A helical minibinder against an Acidobacteriota glutaredoxin

The target is a glutaredoxin from an Acidobacteriota bacterium, and the sequence used here may be a single domain of the protein.

Target sequence: MGDRVLVRGLTLVYNADSDKLSALVDGARKLLRLKGCTLCSITHGVLGEKPEWRSCKEELGVPVRALHRDELAQPLREAVGDQLPCVLADTDAGPRIVLGPQVLERCRGSVADFRGRLKTHAAMKSLALPT

The binder is an 80-residue miniprotein with three helices.

Starting binder sequence: QNLFDFLSRRKLQRARRFFRQMLGDSPRIDREFDRFLRRNARRFRRERRRQQQQAGLSEQDIENQMFFYAVDEFMAARAQ

Backbone model:
């Protein structure tokens, strides 16, 4: 009960290939691609990464990295399965999904909502975050 | 005996234990959660039906997912 698994970092896995996210900087197509990418809509706006997302990363107290679905290798591919987009907790026991695609959709692009749901899900799954 | 048709008694008790750990021991929190479940019952029934239509989910999978969904939504609503 009191034994929690230490989270050493977070890995965001976008449900898009790496070449498709680079197009987010080019005009009206950015808006359409953001609507089709629920995790992108949390972390990115028209001008690139959201300032509130940068602040959130600093407050989380662990390293945060991003991968695209075409960059997944073992053991990450096994941990992710069909659950894209997702947030993985990096632990000594290997990666674990802390937020799946349905929860990310419910964030509705809000960084504040994402942070609250991350804390709740980590706690429900016995994952120890610094904050 | 389920107080709600979308969330088993065991999962309701698990949620109450979680709230005691996270928010402190308070009968007020239990009442707030029950009220939240009642006010949002249509949404929770719809979500349970959606999950029942997914291939490969066991009864236990659905019970676990409904627990996570209900607690997550309650905590999100409290944060607003």
């Amino acid at each position: 009960m009191g034994d929690r698994v230490l989270v050493r970092g977070l890995t965001l896995v976008y449900n898009a290939d790496s070449d498709k996210l680079s197009a987010l900087v080019d005009g009206a197509r950015k808006l359409l691609r953001l609507k089709g990418c629920t995790l992108c809509s949390i972390t990115h706006g028209v001008l690139g990464e959201k300032p509130e997302w940068r602040s959130c990363k600093e407050e989380l107290g662990v390293p945060v990295r991003a991968l695209h679905r075409d960059e997944l290798a073992q053991p990450l591919r096994e941990a992710v399965g069909d659950q894209l987009p997702c947030v993985l907790a990096d632990t000594d026991a290997g990666p674990r999904i802390v937020l799946g695609p349905q929860v990310l959709e419910r964030c509705r692009g809000s960084v504040a909502d994402f942070r609250g749901r991350l804390k709740t899900h980590a706690a429900m799954k016995s994952l120890a975050l610094p904050t | 005996q389920n107080l709600f048709d979308f969330l088993s008694r065991r999962k309701l008790q698990r949620a109450r234990r979680f709230f005691r750990q996270m928010l402190g021991d308070s009968p007020r929190i239990d009442r707030e959660f029950d009220r939240f479940l009642r006010r949002n019952a249509r949404r929770f029934r719809r979500e349970r039906r959606r999950q029942q239509q997914q291939a490969g989910l066991s009864e236990q999978d659905i019970e676990n997912q409904m627990f996570f969904y209900a607690v997550d939504e309650f905590m999100a609503a409290r944060a607003q």

The site on the target is mostly helical, made up of Gln102, Val103, Arg106, Arg117, Thr120, His121, Ala123, Met124 and Lys125, with Arg4 on a loop. It offers both positive charge and nonpolar surface, and the starting binder meets it with its first and third helices. All structures and binding outcomes here are computed, not measured. Each step applies one or more mutations to the template, meaning the best design so far, and is compared with it.

Step 1. Swapping in F18L/Y69A is predicted to leave a far weaker binder of the target. In the template, Phe18 on helix 1 lies against the target's Ala123 and Met124, and Tyr69 on helix 3 rests on the target's Arg106. The variant cannot be placed reliably, so its contacts are unknown. Both mutations replace an aromatic ring with something smaller and plausibly remove packing surface, but their shares of the loss cannot be separated. The starting design remains the template.

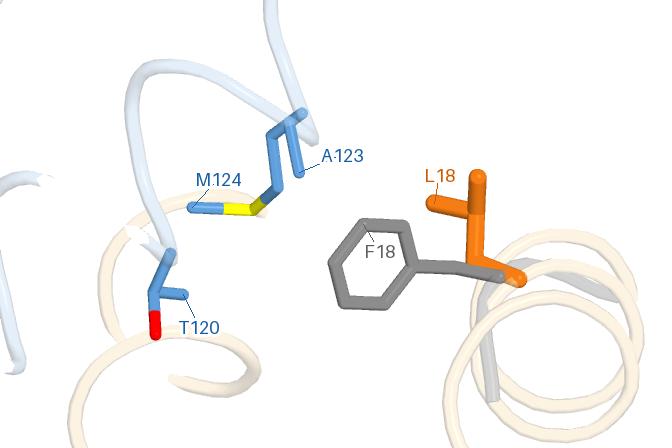
F18L, with the variant laid onto the earlier pose near target Thr120, Ala123 and Met124; the old side chain is gray, the new one orange and the target's residues blue. The close-ups each come from a single predicted structure, whose polar contacts are dashed; the description keeps to bonds found in a majority of the models.

Step 2. Bearing the Y69E substitution, the binder is expected to bind the target less strongly. A glutamate might seem a natural partner for the target's Arg106, yet no dependable binding mode emerges. A tyrosine ring gives arginine a broad, flat face to lie on, and the result suggests that a negative charge cannot stand in for it here. Tyr69 stays.

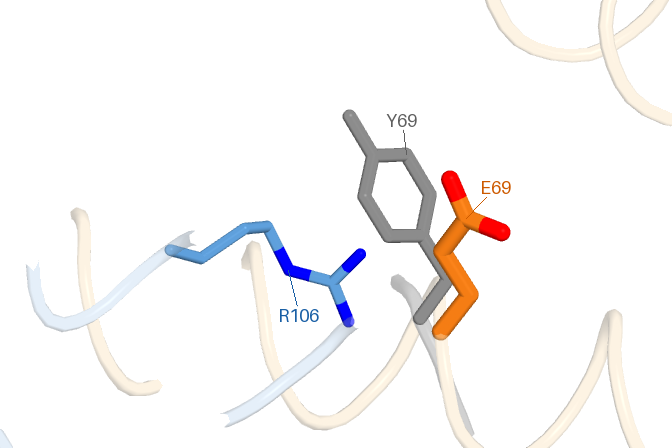
Y69E beside target Arg106.

Step 3. Binding-wise, the F68W/M75L variant is predicted to be severely impaired. The template's Phe68 sits against the target's Met124 and Lys125, while its Met75 covers the target's Thr120. After the change, the binder's position is uncertain. Both replacements are still hydrophobic, so shape may be the issue: tryptophan is bulkier than phenylalanine, and leucine is branched and less adaptable than methionine. Either could be responsible, and neither is kept.

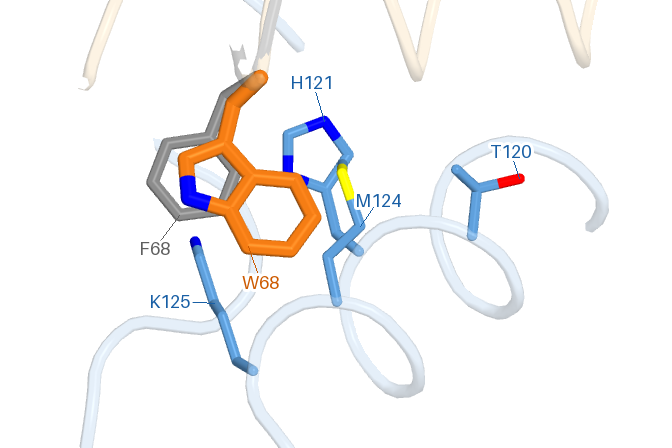
F68W near target Thr120, His121, Met124 and Lys125, with the variant laid onto the earlier pose.

Step 4. According to the prediction, A76E makes the binder about as good at holding the target as before. Ala76, on helix 3, only grazes the target's Arg117. The new glutamate forms a salt bridge with the target's Lys35 instead, and the binder adopts a different pose. The ion pair therefore belongs to another arrangement and is not an addition to the existing interface. With no clear gain, the template keeps Ala76.

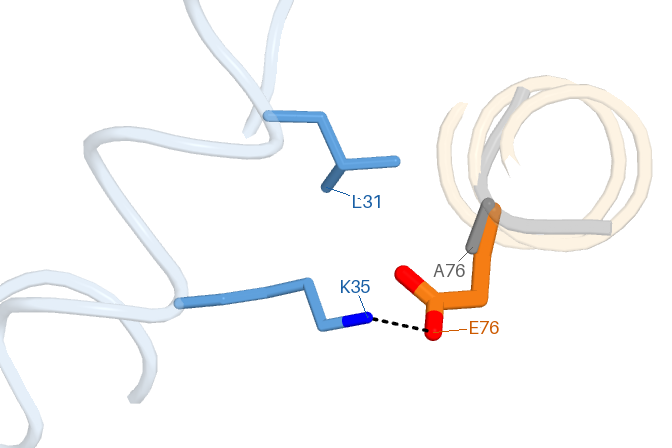
A76E near target Leu31 and Lys35, with the old binder laid onto the new pose.

Step 5. The F68H/D72S variant probably binds much less strongly. Asp72 is the template's best-connected residue: it forms salt bridges with the target's Arg106 and Arg117, hydrogen-bonds to His121, and lies close against Arg117 and His121. Serine has no charge to offer these arginines, and histidine at binder position 68 puts a smaller, more polar ring where phenylalanine meets Met124 and Lys125. Both may contribute, though the modelled complex is too uncertain to show how. The pair is discarded.

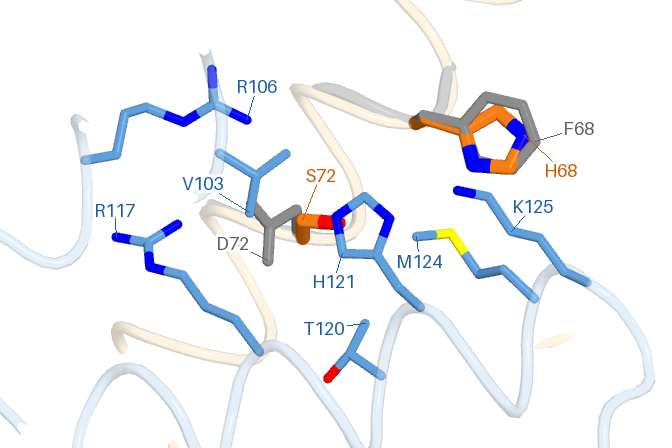
D72S and F68H among target Arg106, Arg117, His121, Met124 and Lys125, with the variant laid onto the earlier pose.

Step 6. With Y69F/D72R in place, the modelled binder appears to fall far short of the template, and it has no well-defined place on the target. Phenylalanine keeps the ring that meets the target's Arg106 and lacks only the hydroxyl. Arginine at binder position 72 reverses the charge facing Arg106 and Arg117, turning attraction into likely repulsion. That is the more obvious suspect, but Y69F is not tested alone and cannot be cleared. Neither mutation goes forward.

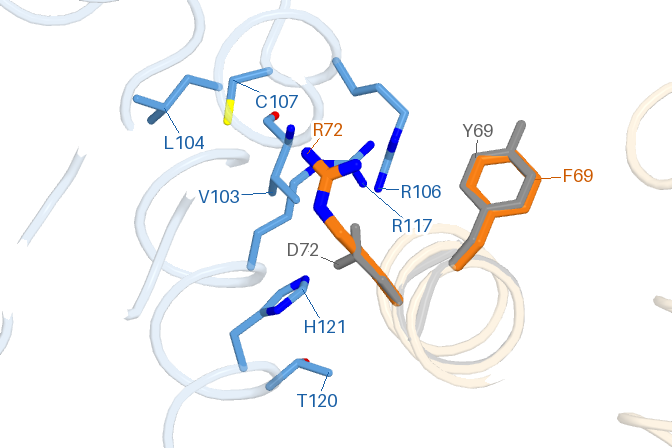
D72R and Y69F near target Arg106, Arg117, Thr120 and His121, with the variant laid onto the earlier pose.

Step 7. Swapping in D72S alone is expected to weaken binding to the target. The serine hydrogen-bonds to the target's Arg117 and His121 and still lies against His121, but both salt bridges of the aspartate are gone. Neutral hydrogen bonds apparently replace only part of what the carboxylate provides. The loss is milder than in step 5, which suggests that F68H adds harm of its own there. Asp72 is retained.

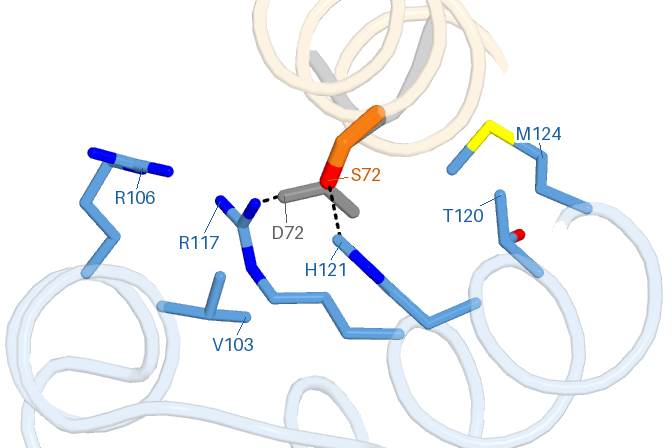
D72S facing target Arg106, Arg117, Thr120 and His121.

Step 8. Bearing the Q21E/F68Y substitutions, the binder is predicted to bind the target more strongly. On helix 1, Gln21 only brushes the target's Met1, whereas Glu21 settles against it. On helix 3, Tyr68 keeps the contacts that phenylalanine makes with the target's Met124 and Lys125. Tyrosine preserves the six-membered ring, unlike the histidine of step 5 or the larger fused system of step 3, and its hydroxyl may suit the polar surroundings of a lysine. The gain cannot be assigned to either mutation, and both enter the new template.

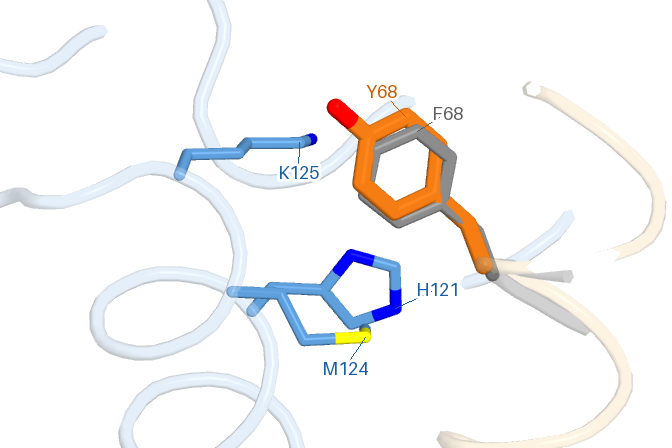
F68Y beside target His121, Met124 and Lys125.

Step 9. In predicted binding, the F67N/E73P variant is badly impaired, with no trustworthy placement on the target. The template's Phe67 leans on the target's Met124, and its Glu73 forms salt bridges with Arg106 and Arg117. Asparagine gives up the nonpolar ring. Proline removes the charge and, lacking a backbone NH, may also distort helix 3, which carries most of the interface. These effects cannot be untangled, and the template is unchanged.

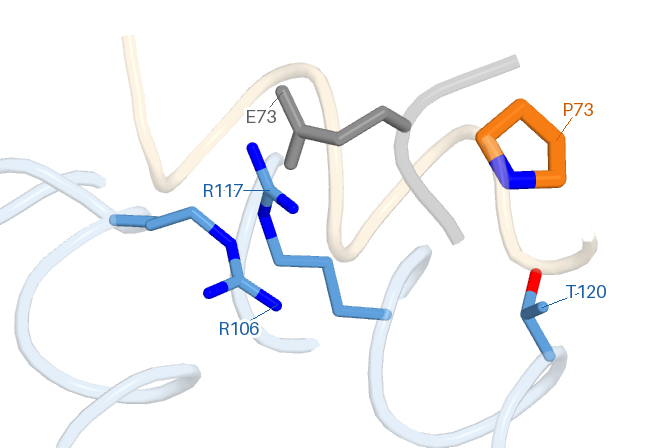
E73P near target Arg106, Arg117 and Thr120, with the variant laid onto the earlier pose.

Step 10. According to the prediction, Q65E makes the binder better at holding the target. Position 65 is on helix 3, about a turn before Tyr68 and Tyr69, and neither glutamine nor glutamate makes lasting contact with the target. The contacts thus do not explain the gain. A negative charge might help an arginine-rich binder approach a positive site, or might stabilize the helix, but both ideas are conjecture. Glu65 joins the template.

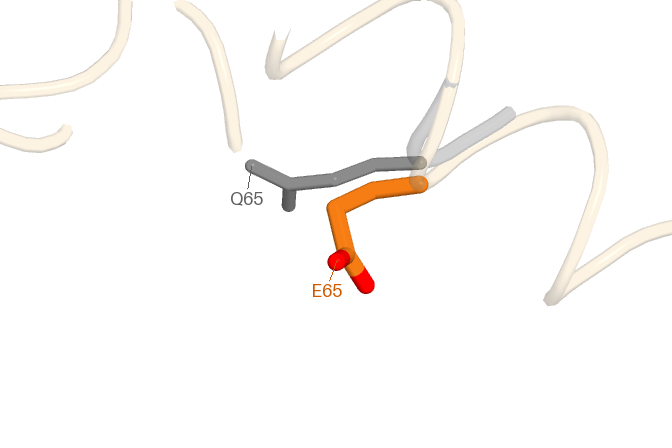
Q65E, with no target residue close enough to be drawn.

Step 11. The Y69L/M75Q variant probably binds far less strongly, and the prediction settles on no clear binding mode. Leucine replaces the flat ring on the target's Arg106 with a branched aliphatic group. Glutamine is close to methionine in length but brings a polar amide to the contact with the target's Thr120. The outcome fits a need for the original packing at one or both positions, without telling which. Tyr69 and Met75 stay.

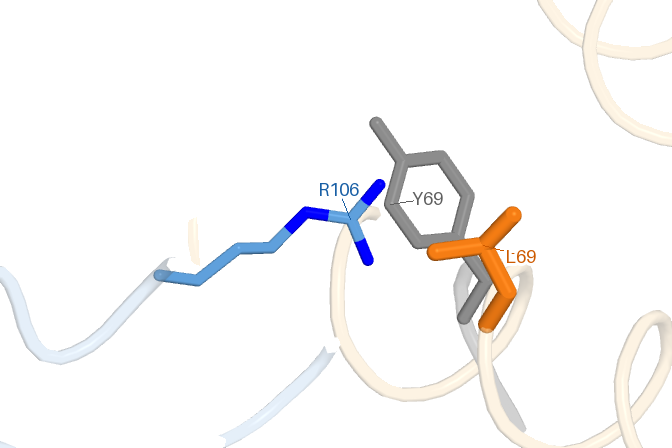
Y69L beside target Arg106.

Step 12. With R14Y in place, the modelled binder appears to underperform the template. Arg14, on helix 1, has only a light contact with the target's Met124, and tyrosine makes no persistent contact at all. So small a difference explains little, although the long, flexible arginine may reach the edge of the site in a way that a rigid ring cannot. The mutation is dropped.

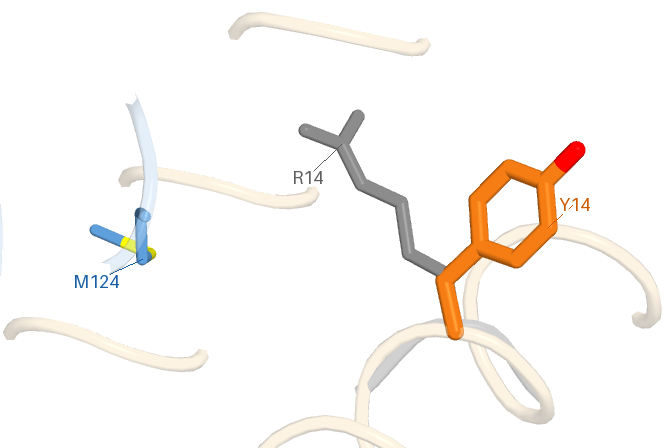
R14Y near target Met124.

Step 13. Swapping in M22Q/Q53R is predicted to give a stronger binder of the target. Met22, on helix 1, rests against the target's Ala123, while Gln22 only skims Ala123 and Arg4. Position 53, on helix 2, stays clear of the target with either side chain, and the contact between the binder's Glu21 and the target's Met1 disappears. Since packing is lost, the contacts do not account for the improvement. A polar residue may suit the rim near Arg4, or Arg53 may act through the binder's fold. Both mutations are carried into the template.

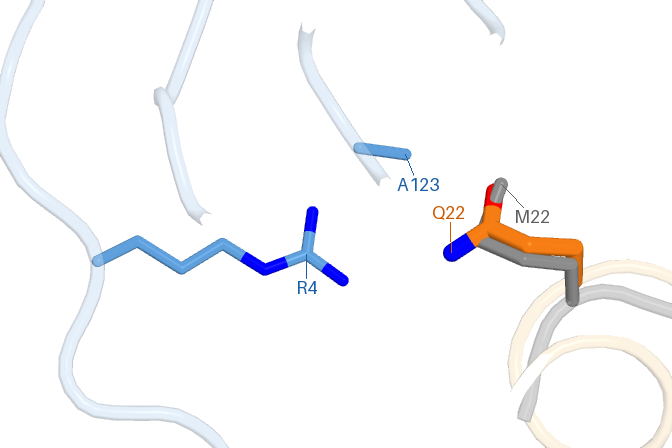
M22Q near target Arg4 and Ala123.

Step 14. Bearing the R43E/L57A substitutions, the binder is expected to bind with roughly unchanged strength. Position 43 is on helix 2 and position 57 is in the loop that follows, and neither engages the target before or after. The pair includes a full charge reversal, so making the binder more negative does not seem to be a general route to improvement. The template stays as it is.

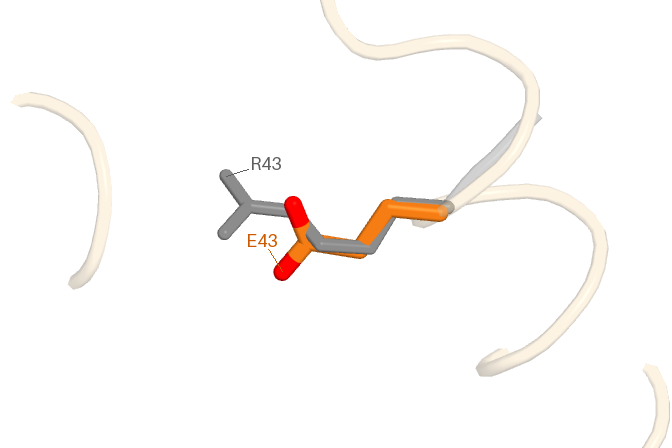
R43E, with no target residue close enough to be drawn.

Step 15. Binding-wise, the A55P/D61Q variant is predicted to be essentially unchanged. Position 55 lies in the loop before helix 3 and position 61 is early in that helix, and neither the old nor the new residues hold a contact with the target. Loops often accommodate proline more readily than helices do, which may be why it is tolerated here. Neither mutation is adopted.

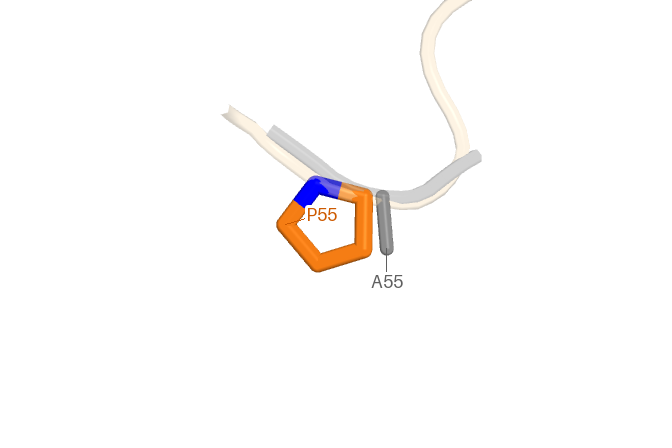
A55P, with no target residue near enough to appear.

Step 16. According to the prediction, V71F makes the binder much worse at holding the target. Val71 meets the target's Met124, as do the binder's Phe18, Phe67 and Tyr68. With phenylalanine at position 71, the complex can no longer be modelled with confidence. The likeliest reading is that a large ring does not fit in this already crowded cluster. Val71 is kept.

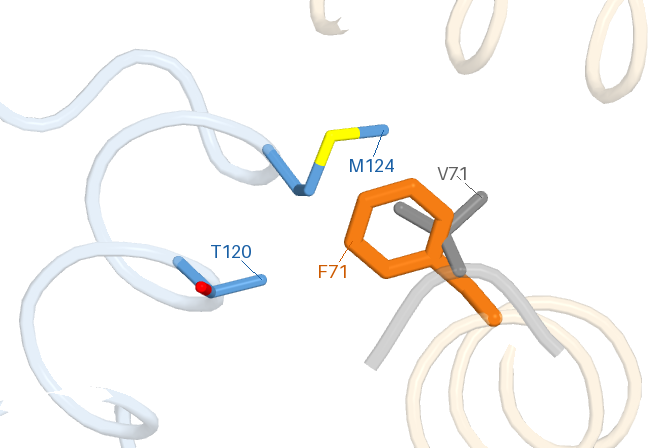
V71F near target Thr120 and Met124.

Step 17. The A55P variant probably binds about as strongly as the template. The loop residue again stays out of contact with the target, whether alanine or proline. Taken with step 15, this suggests that A55P and D61Q each matter little, and that the earlier result is not two opposing effects cancelling. Ala55 remains.

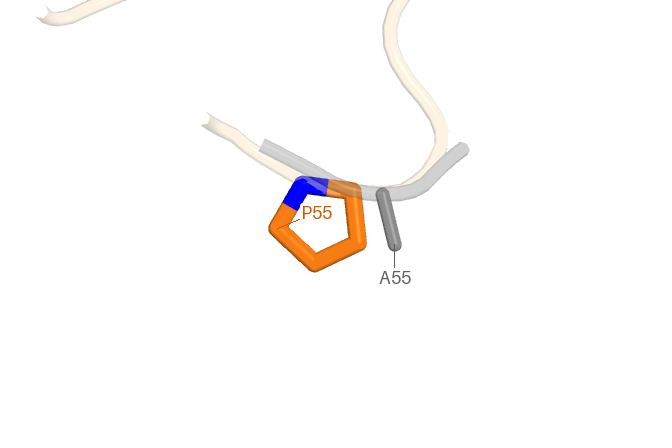
A55P on its own, with no target residue within drawing range.

Step 18. With D72L/E73Y in place, the modelled binder appears to lag far behind the template, and its position on the target is unresolved. Asp72 and Glu73 each pair with both of the target's Arg106 and Arg117. Leucine and tyrosine offer packing surface but no negative charge, and leucine cannot reproduce the hydrogen bond to the target's His121. Added bulk does not seem to compensate for losing this polar network. Both mutations are set aside.

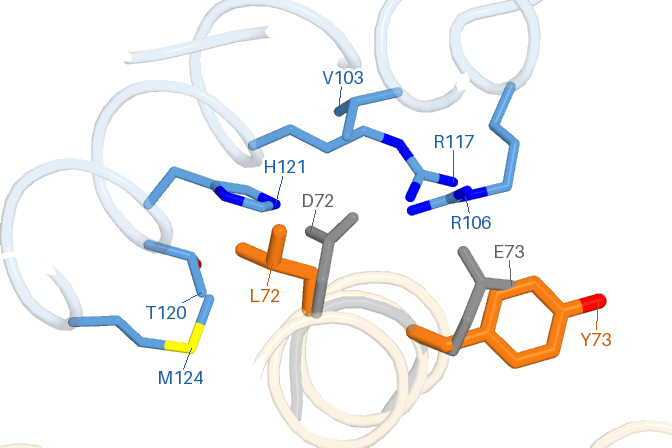
D72L and E73Y near target Arg106, Arg117, Thr120 and His121, with the variant laid onto the earlier pose.

Step 19. Swapping in D72Y/E73Q is expected to leave a much weaker binder, again without a credible placement. Glutamine keeps the size of Glu73 and can still form hydrogen bonds, but it cannot make salt bridges with the target's Arg106 and Arg117. Tyrosine removes the other charge and may crowd the space beside the target's His121. As in step 18, the loss is consistent with a need for acidic side chains here, though the two positions are not separated. The template is retained.

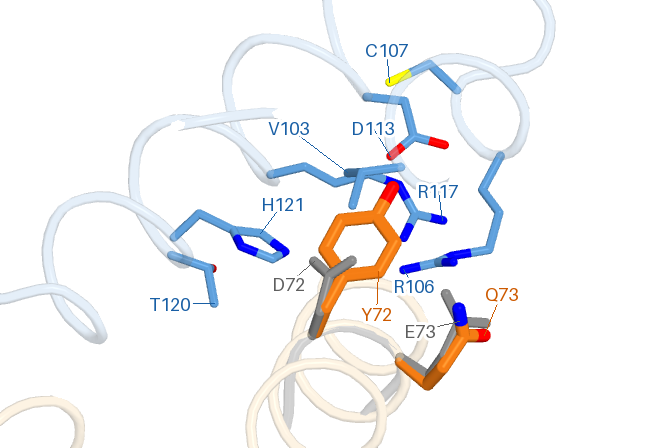
D72Y and E73Q near target Arg106, Asp113, Arg117 and His121, with the variant laid onto the earlier pose.

The best design overall is the template from step 13, which carries Q21E/M22Q/Q53R/Q65E/F68Y. It is predicted to bind far better than the starting design, and its interface is modelled with confidence.

Final binder sequence: QNLFDFLSRRKLQRARRFFREQLGDSPRIDREFDRFLRRNARRFRRERRRQQRQAGLSEQDIENEMFYYAVDEFMAARAQ

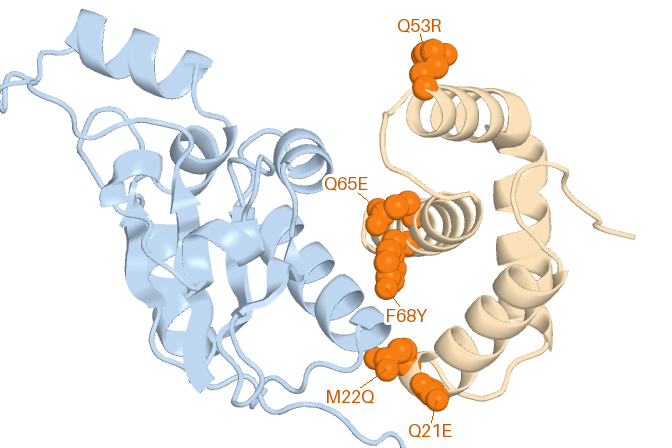
The whole final complex, with the target pale blue, the binder pale orange and the side chains that differ from the start as orange spheres.

For this target, the predictions favor a helix that presents acidic side chains next to a close-fitting nonpolar cluster. The binder's Asp72 and Glu73 pair with the target's Arg106 and Arg117, and Asp72 also hydrogen-bonds to His121. Tyr69 lays a ring on Arg106. The binder's Phe18, Phe67, Tyr68 and Val71 gather around the target's Met124, with Phe18 also reaching Ala123 and Tyr68 reaching Lys125, while Met75 covers Thr120. In the final model, the binder's Arg14 hydrogen-bonds to the backbone of Met124, which may explain why tyrosine is a poor substitute.

Single mutations give the firmest evidence, favoring aspartate at binder position 72, tyrosine at 69, a small hydrophobic residue at 71, arginine at 14 and glutamate at 65. The case for an acid at 73, methionine at 75 and six-membered rings at 18, 67 and 68 rests on contacts and paired mutations. The predictions argue against removing or reversing the charge facing the target's arginines, trading the ring at 69 for an acid, forcing bulk into 71, or putting proline in the contact stretch of helix 3. The predicted gains come with the core contacts preserved and with modest changes around or away from them, where an acidic or polar side chain can be welcome without forming any new salt bridge.